Mutational analysis of a minibinder against a bacterial NUDIX hydrolase

The target was a bacterial NUDIX hydrolase, from a family of enzymes that cleave nucleoside diphosphate derivatives. Its binding site comprised several strands, their neighbouring loops and part of a helix, and presented both hydrophobic and charged side chains.

Target sequence: MKREYPDSPLVGVGAIIIERGRVVLVKRGHAPLAGEWSIPGGALEVGETLREAVVREVLEETGIAVEPSDLLGVYDRVLRDKEGRTIYHYVLIDFLCRRLDGEPRASGDAEEARWFTKQEVGQLPLPPDTQDVIRKGFEKTAGNRP

Starting 69-residue binder: MSELERFLAMLRGYSRIEGNAVPVQDLYNDFLEYLEENGISPDNLSEEQRRILEMFEDAFDEIHKRLIR

A model of the two together, with the target as the first chain:
Amino acid sequence: MKREYPDSPLVGVGAIIIERGRVVLVKRGHAPLAGEWSIPGGALEVGETLREAVVREVLEETGIAVEPSDLLGVYDRVLRDKEGRTIYHYVLIDFLCRRLDGEPRASGDAEEARWFTKQEVGQLPLPPDTQDVIRKGFEKTAGNRP
Amino acid sequence: MSELERFLAMLRGYSRIEGNAVPVQDLYNDFLEYLEENGISPDNLSEEQRRILEMFEDAFDEIHKRLIR
């Protein structure tokens, strides 16, 4: 599947796992780029439903088994070069997820996985769409007692 | 500092994917133009030039993984 200058949009999924006022984030980073925090997730593979992809990616990256529930958001990431050509085109589909088993520990492509408080999340330089979906997750869980 | 060393230094200095994905692609395109202008093809790359292309590919792979979730 071609990533740069693709022939069609690519689909990614993400997971908002919230428990006791905390959300799971993963740190991705390999040289030459510095590490960055994000929500667990990754590419939809042919043959999966969106929810199947979320479950798979969360398990691979964090060791957590989850049950996806509400769709929290759908986001565009469309980046263009200086000539106006589309370099990257992603459709991101993010779900609220309930933790069934496991504690965050880094695996797969993630260097680190852990819980962050809402206040700690506010101190991270996260992309606007990631900030938005995390906020929606906290809002959705604030009215629900575990 | 050689032009190749300059490309390496710029690539190593990037810290955020959202702000860096377009500049990295632009830098790569500039590097390809440099190779073409100097008559350098895939078949006659220096070891240093080959290493720089590999570092760009690693950067693009990482950019993709971060952008797609």

All structures and binding effects described here were predicted by computation, and none was measured in the laboratory. Each design was made by mutating the binder in the best design so far and was compared with it.

1. E62G+L67Q altered helix 3 of the starting binder. E62 had touched target L33 and hydrogen-bonded to the backbone of target G29, while L67 lay against target Y88 and Y90 and bonded through its backbone to target R77. With both mutations applied, predicted binding was greatly reduced, and they were discarded. No reliable bound pose emerged. Glycine may have destabilized the helix, or polar glutamine may have suited the aromatic surface poorly.

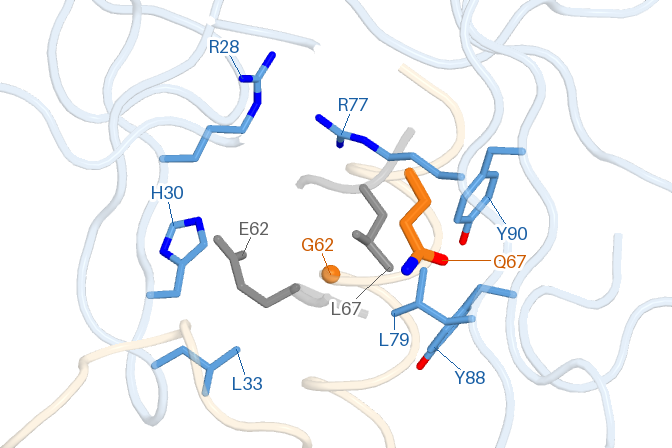
E62G+L67Q laid onto the earlier design's pose near target L33, R77, Y88 and Y90, with old side chains gray, new ones orange and target residues blue. Each close-up shows one of several predicted models, with close polar atoms joined by dashes; a bond that most other predictions lack is treated as absent in the text.

2. Q25I replaced a helix 2 glutamine that rested on target Y5 and I87. Binding was expected to stay about level with the starting design, which was retained. Isoleucine kept both contacts and reached target Y88, but binder I17 lost its backbone hydrogen bond to target E36, so gains and losses may have cancelled.

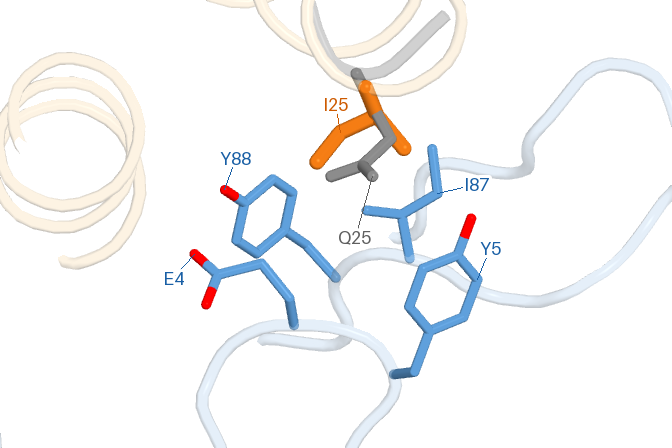
Q25I beside target Y5, I87 and Y88.

3. Q25I+A59R+F60A combined the same mutation, facing target Y5 and I87, with two in helix 3, where A59 had touched target P32 and F60 target E4. The result was a tighter predicted binder, and all three mutations were carried forward. I25 again reached target Y88, R59 lay against target L33, and A60 only grazed the target. Since Q25I alone had been neutral, the gain probably required the longer side chain at 59, the smaller one at 60, or both.

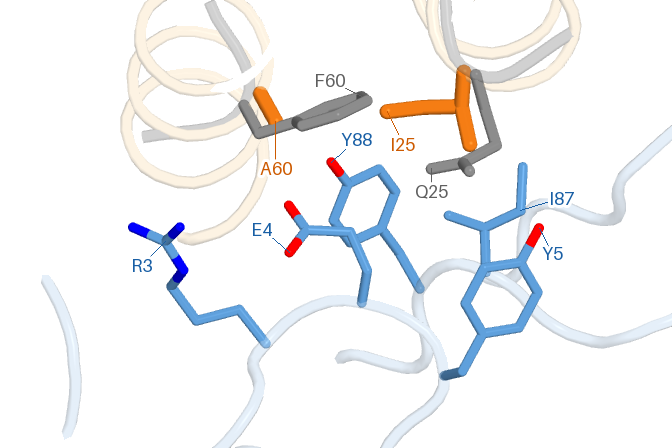
Q25I+F60A with target E4, Y5, I87 and Y88.

4. Y14V+I17R+N29S changed the loop before helix 2 and the helix itself. Y14 had brushed target L33, I17 had packed against it and made a backbone hydrogen bond to target E36, and N29 had hydrogen-bonded to target Y5. The combination was a large setback for predicted binding and was dropped. The binder could not be placed with confidence. Putting a charge against leucine and shortening a hydrogen-bonding side chain were both plausible causes, but neither was isolated.

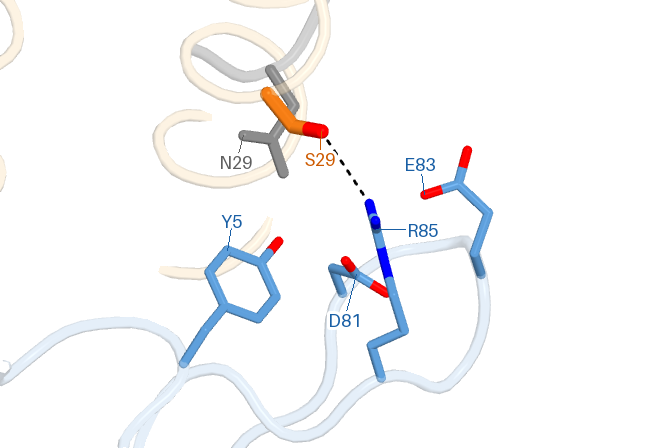
N29S near target Y5, D81, E83 and R85.

5. Y14F+R16K made two conservative loop changes, where Y14 had lightly contacted target L33 and R16 had formed a salt bridge with target E36. All told, the variant was modelled to bind about as well as the best design so far, and it was not adopted. F14 kept the light contact, whereas K16 barely reached target E36, suggesting that the salt bridge was dispensable.

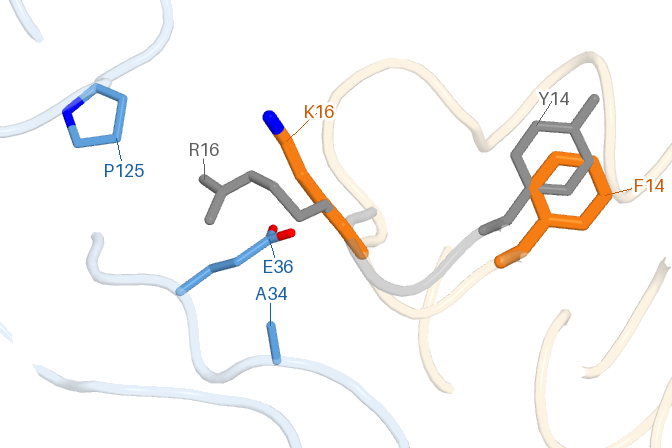
Y14F+R16K with target A34, E36 and P125.

6. R16L placed a hydrophobic residue where arginine had paired with target E36. Once it was in the sequence, computed affinity was lower, so arginine stayed. Leucine hardly touched target E36, and binder S15, I17 and E18 lost contacts with target A34, L33 and E36, respectively. Because the lysine variant had given up the salt bridge without penalty, this wider disturbance of the loop was the likelier cause.

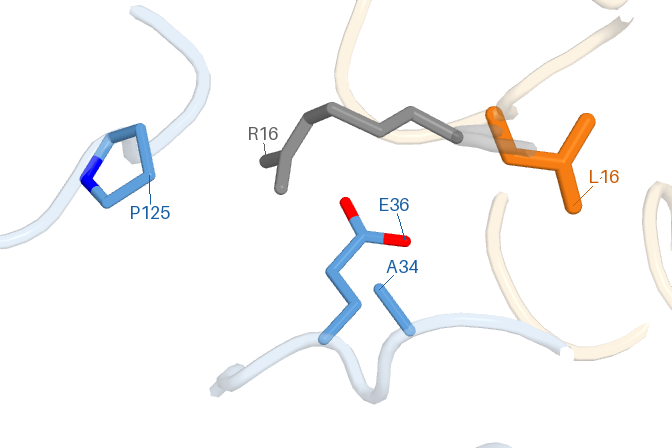
R16L near target A34, E36 and P125.

7. S15T added a methyl group to a loop residue that shared a backbone-to-backbone hydrogen bond with target A34. With S15T applied, predicted binding was enhanced, and the mutation was kept. The hydrogen bond persisted, and binder R16 now packed against target E36. The branched threonine may have steadied the loop, although its own contacts did not explain the gain.

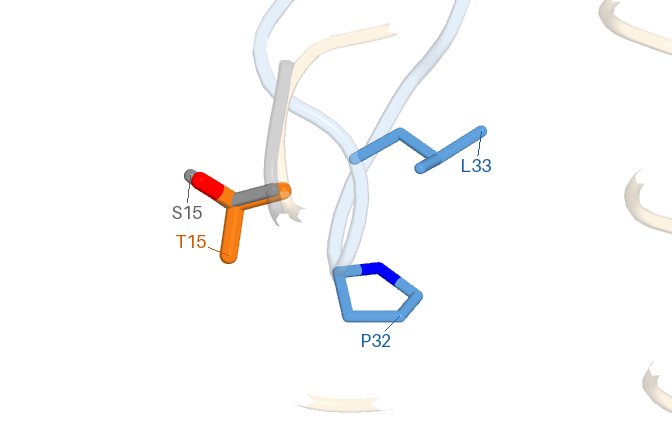
S15T beside target P32 and L33.

8. G19E+E62A changed a loop glycine with no persistent target contact and a helix 3 glutamate lying against target L33. Binding was expected to increase, and this became the best design so far. E19 likewise made no lasting contact, and A62 only skimmed target L33. Elsewhere, binder I17 gained packing with target E36, L67 reached target L79, and R66 bonded to the backbone of target W37. A less flexible loop or a small, helix-favoring alanine may have let these residues settle closer.

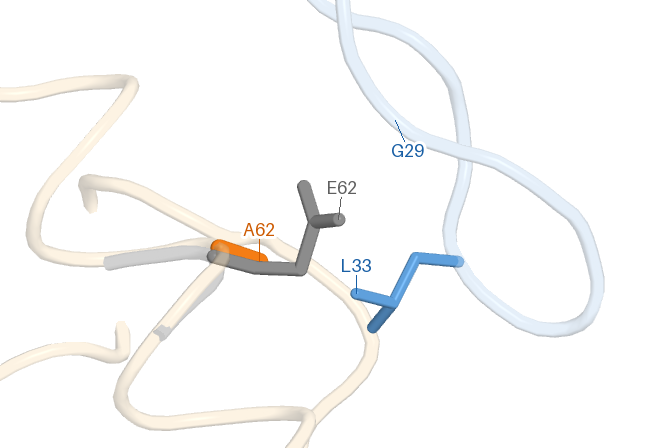
E62A with target G29 and L33.

9. I17L+D30R+D61E altered the isoleucine contacting target L33 and E36, along with two salt bridges, from D30 to target K82 and from D61 to target R3. The resulting binder was predicted to be looser and was set aside. L17 preserved the loop contacts, but both bridges disappeared, and binder D26 also let go of target K82. Arginine was probably repelled by that lysine, while the longer glutamate may have been poorly placed to pair with target R3.

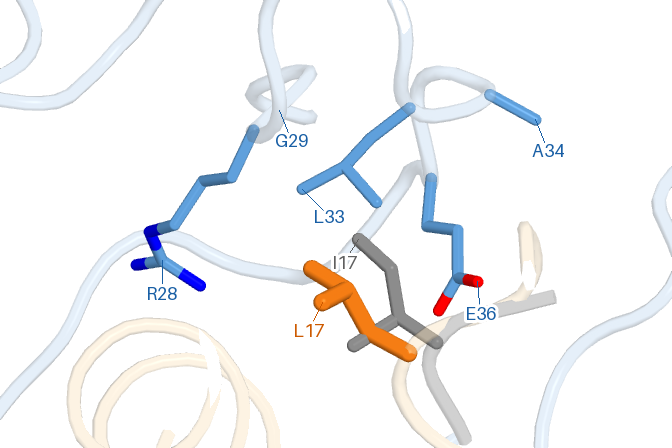
I17L near target L33, A34 and E36.

10. V22I+K65R+I68V made three conservative exchanges. V22 had touched target L79 and I87, K65 had paired with target D109, and I68 had nestled among target V11, G12, G42, A43 and Y90. Together they were a setback for modelled binding and were not kept. R65 retained the salt bridge, but I22 lost target I87, V68 lost target V11 and G12, and binder R69 lost its backbone bond to target G41. Poorer hydrophobic fit at 22 or 68 seemed the likeliest explanation.

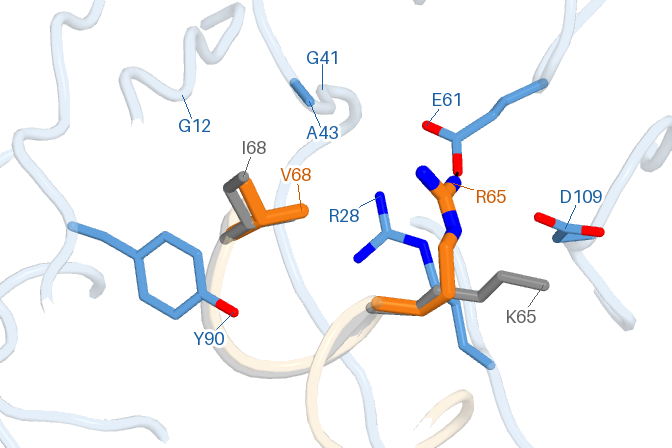
K65R+I68V with target G12, G41, A43, Y90 and D109.

11. I17P replaced the loop residue that lay against target L33 and E36 and bonded to the latter through its backbone. Overall, the variant was predicted to bind more weakly, and isoleucine remained. Proline kept only the contact with target L33, while binder V22 and L67 also lost some packing. Proline has no backbone amide hydrogen, which probably accounted for the missing bond.

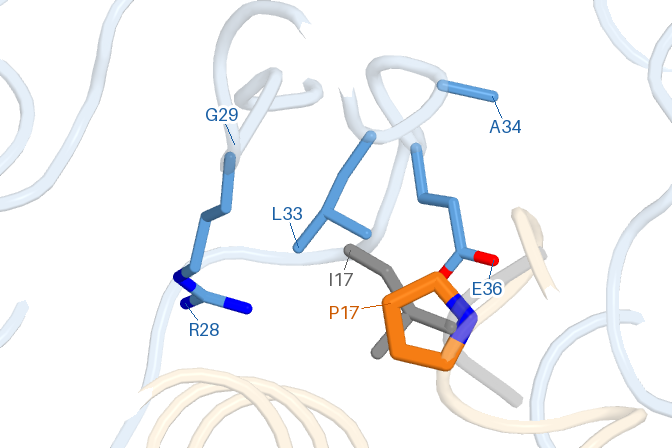
I17P beside target L33, A34 and E36.

12. I63W+R69D changed an isoleucine resting on target Y88 and the binder's last residue. R69 had sat among target V13, G14, I39, G41 and L92, with salt bridges to target D94 and D129 and hydrogen bonds to target R28, G41 and T130. Once both were in the sequence, predicted affinity was far lower, and the pair was rejected. No dependable pose was obtained. Aspartate would be expected to repel the two target aspartates, although the bulk of tryptophan may also have contributed.

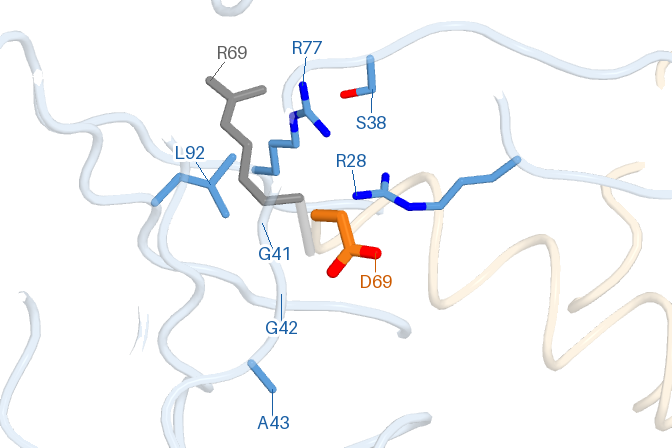
R69D laid onto the earlier design's pose, with target R28, G41, R77 and L92.

13. T15S+R59M+A60M revisited three mutated positions. By then T15 only brushed target L33 and A34, R59 lay on target L33, and A60 grazed target R3, E4 and Y88. With these applied, computed binding was greatly reduced, and none was retained. S15 made a backbone bond to target A34, M59 touched target P32 and L33, and M60 contacted target E4 and Y88, while binder V22 lost target I87. These contacts, mostly gains, did not explain so large a decline.

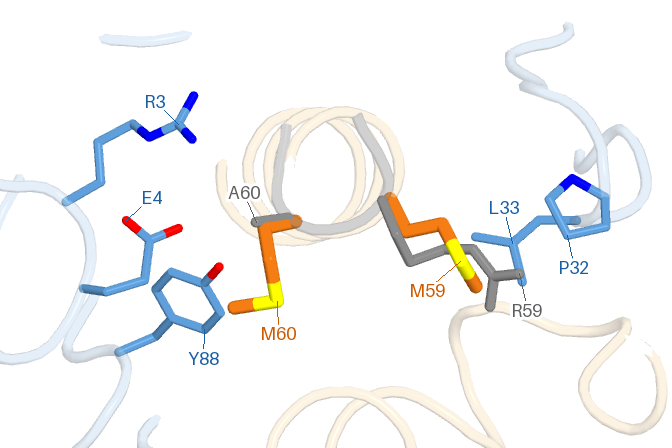
R59M+A60M with target E4, P32, L33 and Y88.

14. H64Y+R69H altered a histidine that touched target R3 and hydrogen-bonded to target Y90, and the arginine bridging target D94 and D129. Binding was expected to fall far below the best design so far, which stood. Y64 kept its packing but lost the hydrogen bond. H69 occupied the same pocket and hydrogen-bonded to target D94, but lacked both salt bridges and the bond to target T130. Filling these sites was apparently insufficient without the original polar interactions.

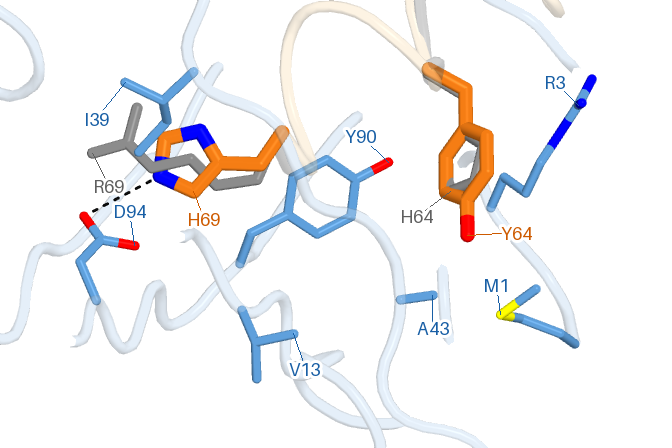
H64Y+R69H with target R3, V13, I39, Y90 and D94.

15. R59M+A60M+I63F changed helix 3, where R59 had contacted target L33, A60 had skimmed target R3, E4 and Y88, and I63 had packed against target Y88. The set was a major setback for predicted binding and was discarded. M59 added target P32, M60 lay on target E4 and F63 added target L33, but binder E18 lost its bond to target E36 and its packing with target P127. The methionine pair shared with design 13 suggested that lost charge at 59 or added bulk at 60 was unfavorable, though neither was tested alone.

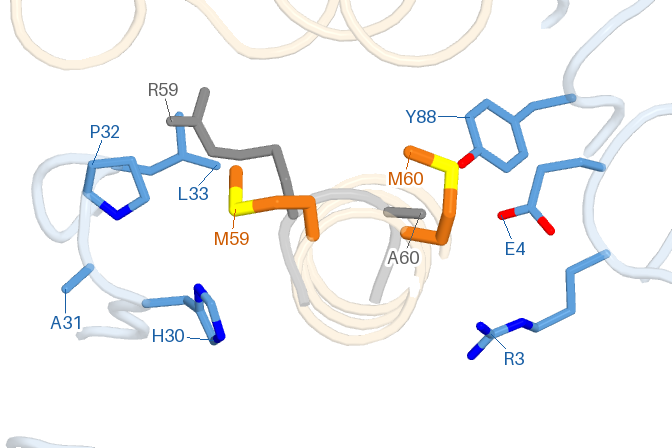
R59M+A60M near target R3, E4, P32, L33 and Y88.

16. R66E reversed the charge of a helix 3 residue that had formed a salt bridge with target E36, touched target P127 and hydrogen-bonded to target W37 and R77. All told, the variant was predicted to bind much as before, and arginine was retained. E66 kept the backbone bond to target R77 and gained packing and a hydrogen bond with target H30. These may have offset the lost contacts and the nearby negative charge of target E36.

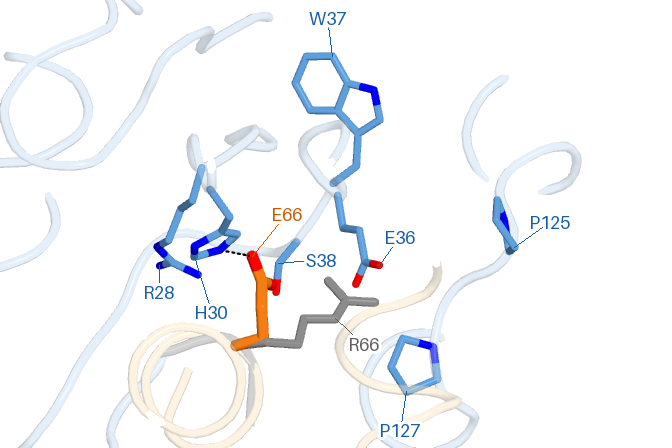
R66E with target H30, E36, W37 and P127.

The best design overall was design 8, which carried S15T+G19E+Q25I+A59R+F60A+E62A. It had a confidently modelled interface and was predicted to bind far better than the starting binder.

Final sequence: MSELERFLAMLRGYTRIEENAVPVIDLYNDFLEYLEENGISPDNLSEEQRRILEMFEDRADAIHKRLIR

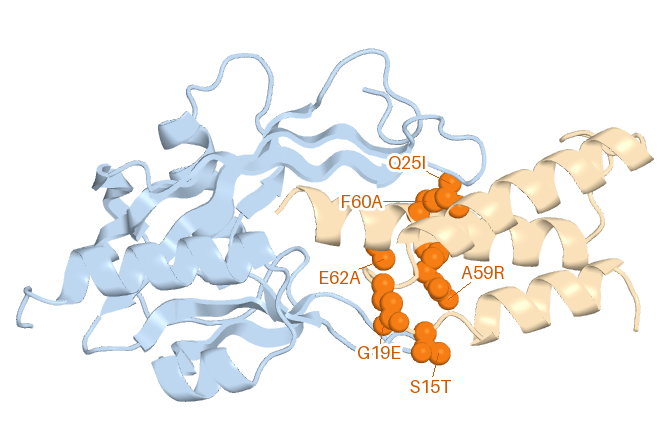
The final complex, with the target pale blue, the binder pale orange and side chains differing from the start as orange spheres.

The predictions favored a binder anchored by helix 3 and its C-terminus. Arginine at 69 reached target D94 and D129, isoleucine at 68 fitted beside target V11 and G12, and binder I63, H64 and L67 covered target Y88 and Y90, with histidine supplying a hydrogen bond. Arginine at 59 and alanines at 60 and 62 accompanied the gains. Along helix 2, aliphatic residues at 22 and 25 met the hydrophobic patch around target I87, while binder aspartates at 30 and 61 paired with target K82 and R3. Most of these preferences were inferred from combined mutations.

In the binder's loop, the predictions favored threonine at 15, arginine or lysine at 16, and a hydrophobic residue at 17 whose backbone could bond to target E36. Position 66 in helix 3 tolerated either charge. Leucine at 16 and proline at 17 were each disfavored alone, as were combinations that replaced R69, shortened I68, made 67 polar, enlarged 63, broke the salt bridges at 30 and 61, or put methionine at both 59 and 60.